# Design review: a minibinder against an Acidobacteriota histidine kinase

Target, a histidine kinase from Acidobacteriota (possibly one domain of it): MQDHLESLVLRMHKGGIRYSEALREFQKIFVLTVLREQKWNQVRAAETLDVHRNTLRRLIDKFQLDIRSLRTTRRRPPESERPLPLDKKERAT

Starting design, a 64-residue minibinder: SDEEAEEYIELLREEFRRNGKNPVAAAVAGFAAWVVYRLAERGAPPEEIEEVVETAKEIIDEVT

Here is the predicted structure of the unmutated complex.
């Protein structure tokens, strides 16, 4: 495990990915993944993330996560859906 | 090329869908897709992109 993570970080570094952008993206993905696992229940997601509900709401706003759009993206393939590098797509159709 | 990067991104999205009930595997797949996207934007050689994809798959295998 640690060797693989170090290799990933090395590849990111060699590719010019900066620490701050990598950290922001990882936080966004972590939050999105937990929200999806908790079926978009923000109270449960905040508990799982070990943050206050207000903190989670602030992160959702910061990352511009459109919870309504994300909840419905898999019901049918919408014409405006964008494939995500883990579908952070906020646009509902 | 950009087309190769898009293929790798789609592979990682497939990994995300397959591992949707494992939040760690899903997070790794999504983060790796973002890394591939950023590397492709910066013109990284295909072998560097391939190494990211392979490393991500190995991490996913370890956490599943």

The site lay mainly along two target helices and the loop between them. Binder helix 2 covered a largely hydrophobic surface including target M12, I17, F26 and I29. Binder helix 3 ran along target H4, L8 and R11, while helix 1 reached target R36. All structures and outcomes described here were predicted by a model, and none was measured experimentally.

## The central groove and the target's first helix

The first variant carried F31M in binder helix 2, where the phenylalanine had rested against target L8, M12, E25, F26 and I29. It was predicted to bind more weakly than the starting design. No reliable pose emerged, so the new contacts were unknown. A flexible methionine probably filled this broad pocket less well than a flat ring.

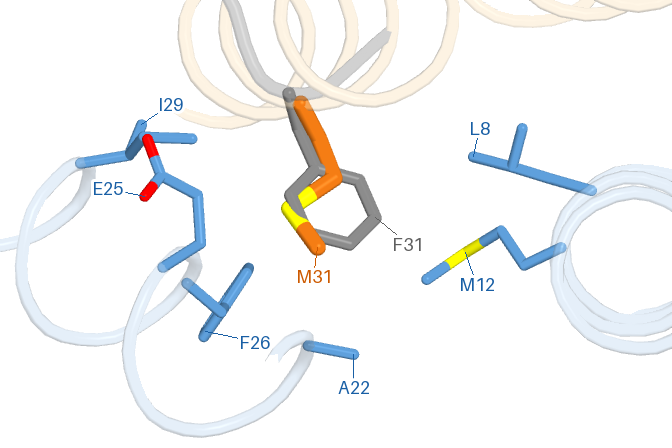
Binder F31M, with the old side chain in gray, the new one in orange, and target residues including M12, F26 and I29 in blue. These views use one predicted model apiece and draw its polar contacts as dashes; the text follows the consensus of the predictions, so the two can differ.

T55D changed a helix 3 threonine that had touched target H4 and L8. The mutation was predicted to improve binding, and this variant became the incumbent. D55 hydrogen-bonded to target H4, S7 and the backbone of L8. The pose shifted, bringing binder I59 against target L5 and binder V63 against target M1, while binder E58 and E62 lost their hydrogen bonds to H4. The carboxylate likely suited the polar histidine and serine, although the new packing may also have contributed.

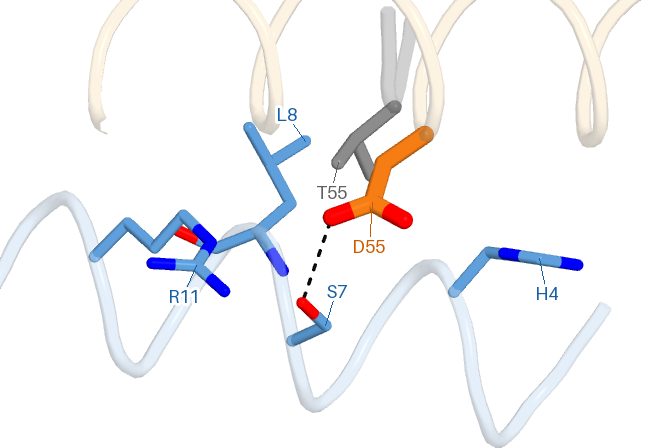
Binder T55D beside target H4, S7, L8 and R11.

## Helix 2 and the periphery

With D55 in place, Y37V removed a helix 2 ring that had leaned on P85 in the target's tail. Predicted binding was essentially unchanged, and the incumbent stayed. The valine made no lasting target contact, which suggested that the proline contact had been worth little.

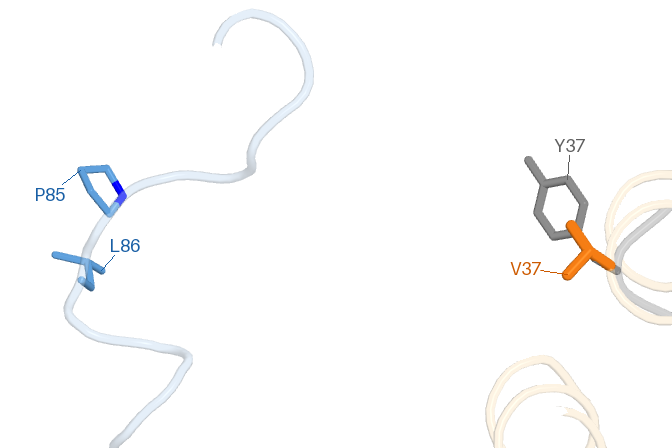
Binder Y37V near target P85 and L86.

V35F enlarged a helix 2 residue that had sat against target M12. This variant scored far below the incumbent. It could not be placed on the target with confidence, plausibly because the space next to M12 was too tight for a ring.

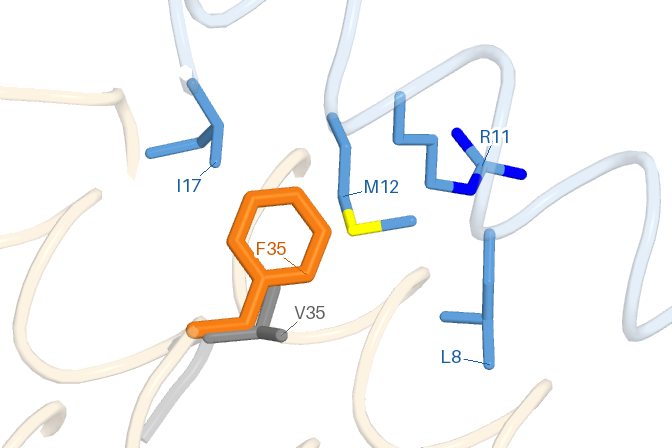
Binder V35F with target L8, R11, M12 and I17.

Y37F took the hydroxyl off the binder tyrosine next to target P85. The variant scored about level with the incumbent and was set aside. F37 touched target L86 instead, apparently trading one minor tail contact for another.

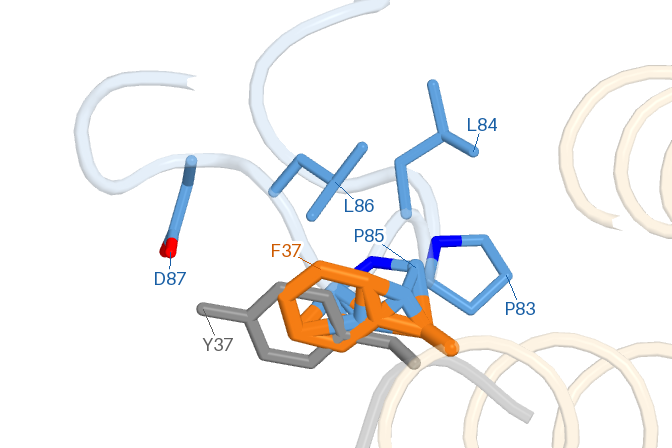
Binder Y37F alongside target residues P83 to D87.

L39I moved the branch point of a helix 2 side chain that had covered target G15 and I17. Predicted affinity hardly moved, so leucine remained. I39 kept both contacts. Elsewhere, binder F16 reached target L86, binder V35 reached target I17, and binder W34 hydrogen-bonded to target E25. The contacts did not explain why these additions brought no benefit.

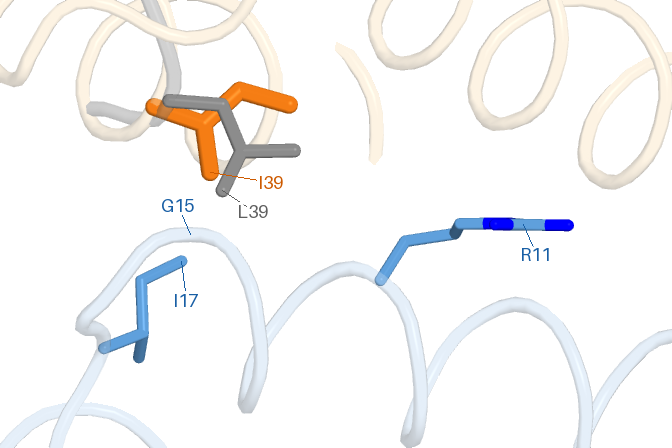
Binder L39I with target R11, G15 and I17.

D2L replaced an aspartate at the start of binder helix 1 that had no regular partner on the target. It left predicted binding about where it was and was not retained. The leucine found no partner either, so the position probably lay outside the interface.

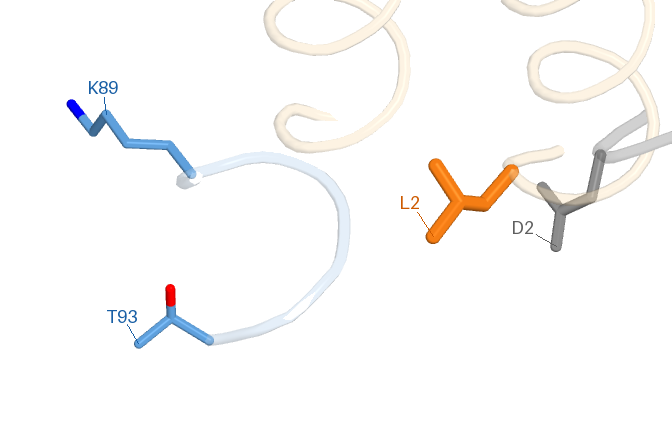
Binder D2L shown with target K89 and T93.

## Along the target's second helix

A27T altered a helix 2 alanine whose only contact had been target F30. The variant was predicted to bind much more tightly and became the incumbent, now carrying both T55D and A27T. T27 nestled against target F26, I29 and F30 and hydrogen-bonded to target T33, which binder F16 now also touched. Threonine seemed to match this mixed surface, with a methyl group to fill spare hydrophobic space and a hydroxyl to pair with T33.

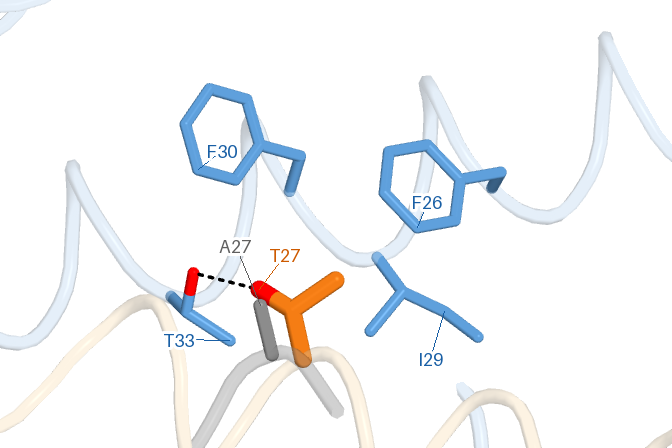
Binder A27T among target F26, I29, F30 and T33.

F31H substituted a smaller, polar ring for the binder phenylalanine, which by then contacted target M12, A22, E25, F26 and I29. Predicted binding was far weaker. The model gave no trustworthy pose. Burying histidine's nitrogens without hydrogen-bond partners is costly, so aromatic character alone was probably insufficient in this pocket.

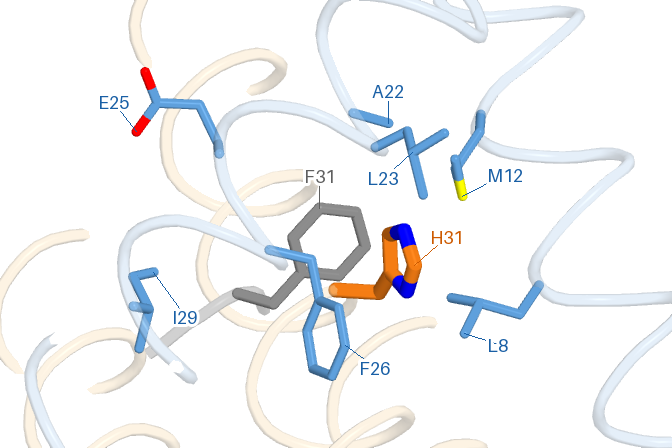
Binder F31H with target residues including M12, A22, E25, F26 and I29.

## Helix 3 and the hydrophobic core

E58Q neutralized a helix 3 glutamate that had lain against target H4. The variant scored on a par with the incumbent and was not adopted. Q58 kept the same contact, suggesting that the charge mattered little here.

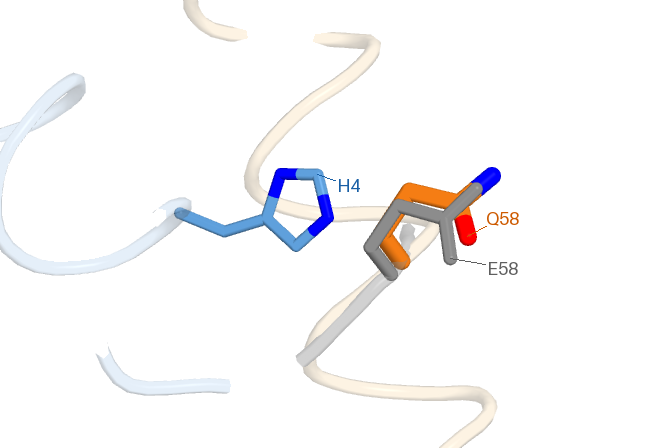
Binder E58Q next to target H4.

V52F put a ring on helix 3 where valine had met target L8 and R11. The mutation was predicted to impair binding severely. F52 kept those contacts and added target M12. However, target R11 lost its salt bridge to binder E48 and formed one with binder D55, which no longer packed against target H4. The bulkier residue probably disturbed the arrangement around R11 at a cost the added contact could not repay.

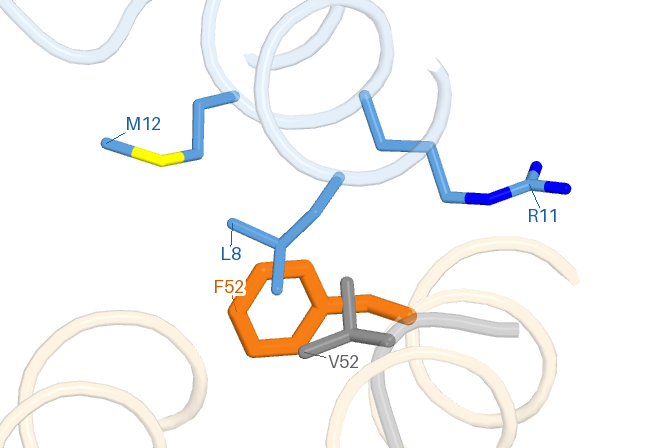
Binder V52F against target L8, R11 and M12.

F31L placed an aliphatic side chain where the binder's ring had spanned target M12, A22, E25, F26 and I29. This variant was predicted to bind much more weakly. L31 reached only F26 and I29. Binder F16 also lost target T33 and binder L39 lost target I17, while new contacts from binder V35, R42 and D55 did not compensate. Together with the methionine and histidine results, this suggested a pocket that needed both the breadth and the nonpolar face of phenylalanine.

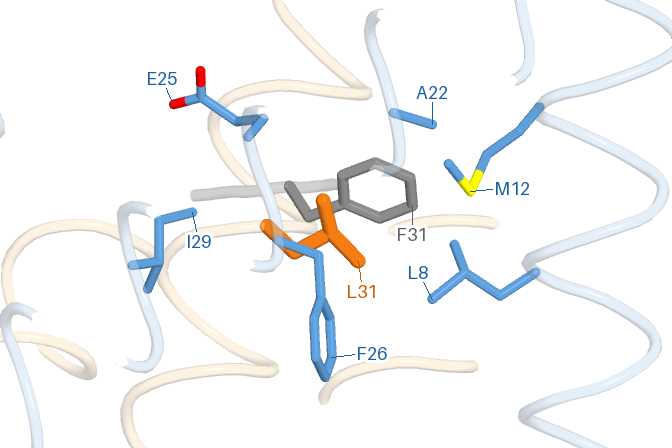
Binder F31L amid target L8, M12, A22, E25, F26 and I29.

## The loop before helix 2

G20P changed the glycine in the loop between binder helices 1 and 2, which had only grazed target R36 and E37. Predicted binding fell far below that of the incumbent. P20 brushed E37 alone, and binder F16, P23 and A26 all lost contact with target T33. Proline cannot adopt many backbone angles open to glycine, so it likely reshaped the turn that positioned those residues.

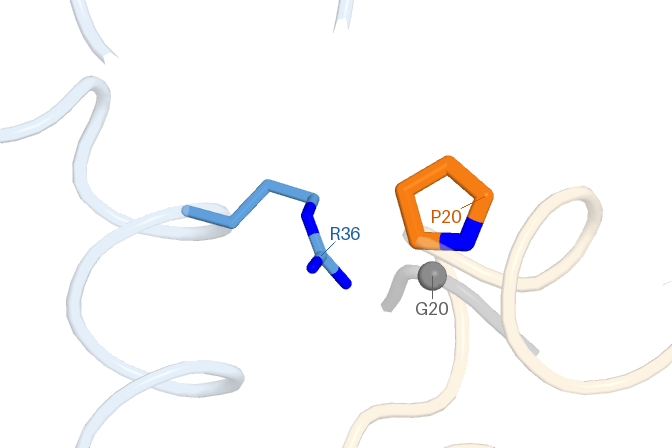
Binder G20P near target R36.

## The target's first helix and adjoining loop

V35I added one carbon to the binder valine beside target M12. The result was comparable predicted binding, and valine stayed. I35 still touched M12, binder D55 gained a contact with target L8, and binder R13 came close to the like-charged target R82. Position 35 apparently had room for a small extension, though not for the phenylalanine tried earlier.

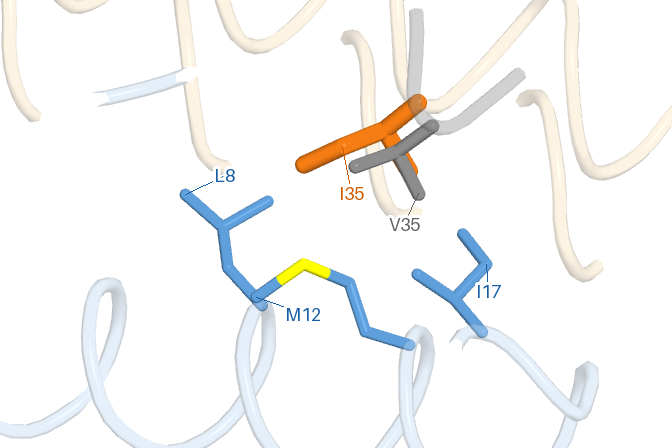
Binder V35I with target L8, M12 and I17.

D55R reversed the charge of the helix 3 residue that had hydrogen-bonded to target H4 and S7. It scored below the incumbent. R55 still touched both residues but hydrogen-bonded to neither. Binder E51 lost its salt bridge to target R11 and binder V63 left target M1, although binder E62 regained its hydrogen bond to H4. Since aspartate had also outscored threonine, a short, negative hydrogen-bond acceptor seemed best suited to this spot near R11.

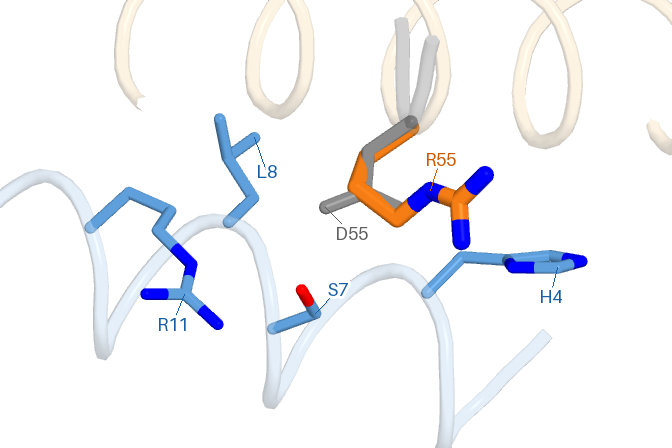
Binder D55R beside target H4, S7, L8 and R11.

L39Y introduced a phenol ring where the binder's leucine had covered target G15 and I17. Binding was predicted to be far weaker. No dependable pose was obtained. Given that isoleucine had been tolerated, tyrosine was probably too long or too polar for this close approach to the target's loop.

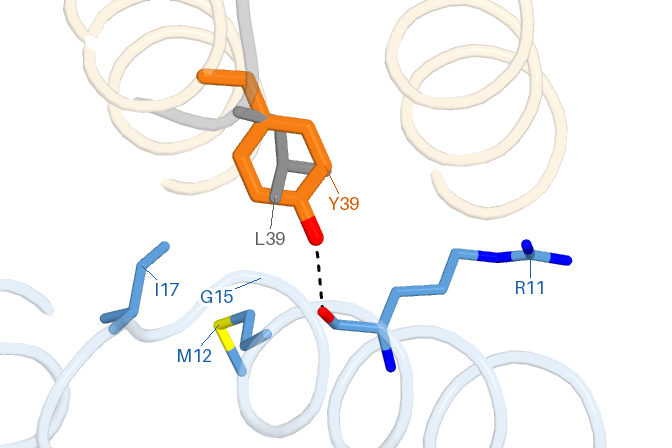
Binder L39Y with target R11, M12, G15 and I17.

## The outer face of helix 2

Y37F was made again, this time in an incumbent whose Y37 had no persistent target contact. Predicted binding was about the same, and tyrosine was kept. F37 likewise held no contact, consistent with the earlier results at this position.

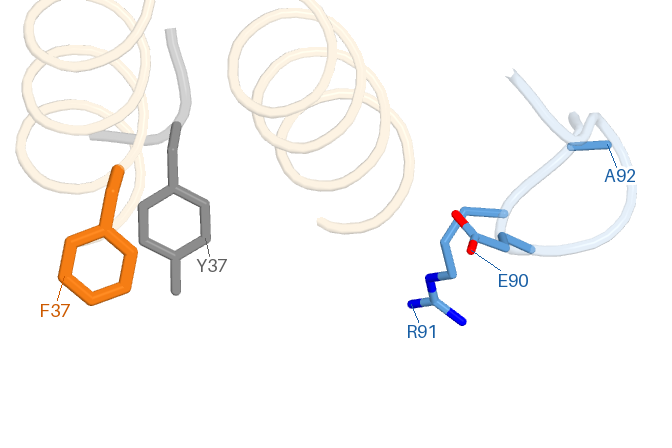
Binder Y37F shown with target E90, R91 and A92.

## The final design and the target's preferences

The best design carried T55D and A27T. It was predicted to bind far more tightly than the starting design, and its interface was modelled with confidence.

Final sequence: SDEEAEEYIELLREEFRRNGKNPVAATVAGFAAWVVYRLAERGAPPEEIEEVVEDAKEIIDEVT

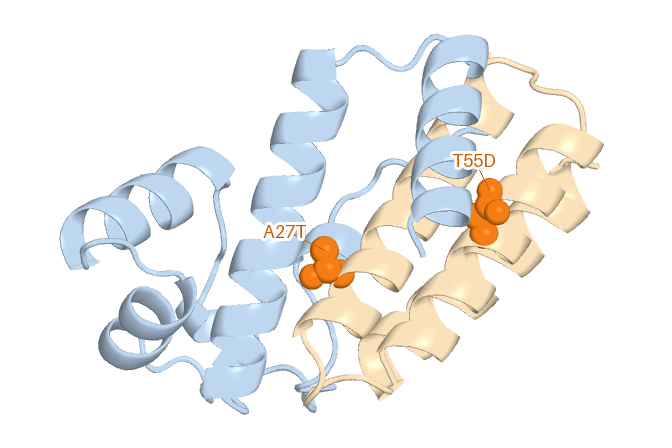
The whole final complex, with the target in pale blue, the binder in pale orange, and binder T27 and D55 as orange spheres.

The predictions favored a closely fitted hydrophobic core with short polar side chains at its margins. Binder position 31 did best with phenylalanine, spanning the pocket from target M12 to I29. Position 27 favored threonine, which combined packing with a hydrogen bond to target T33, and position 55 favored aspartate facing target H4 and S7. Modest aliphatic residues suited the surrounding binder positions: valine or isoleucine at 35, leucine or isoleucine at 39, and valine at 52. The packing of binder W34 and the salt bridges from binder R38 to target E21 and from binder E48 and E51 to target R11 persisted, but those residues were never mutated.

The predictions argued against aromatic rings at binder positions 35, 39 and 52, smaller or more polar replacements for F31, arginine at 55 and proline at 20. The mutations tried at binder positions 2, 37 and 58 made little difference to predicted binding.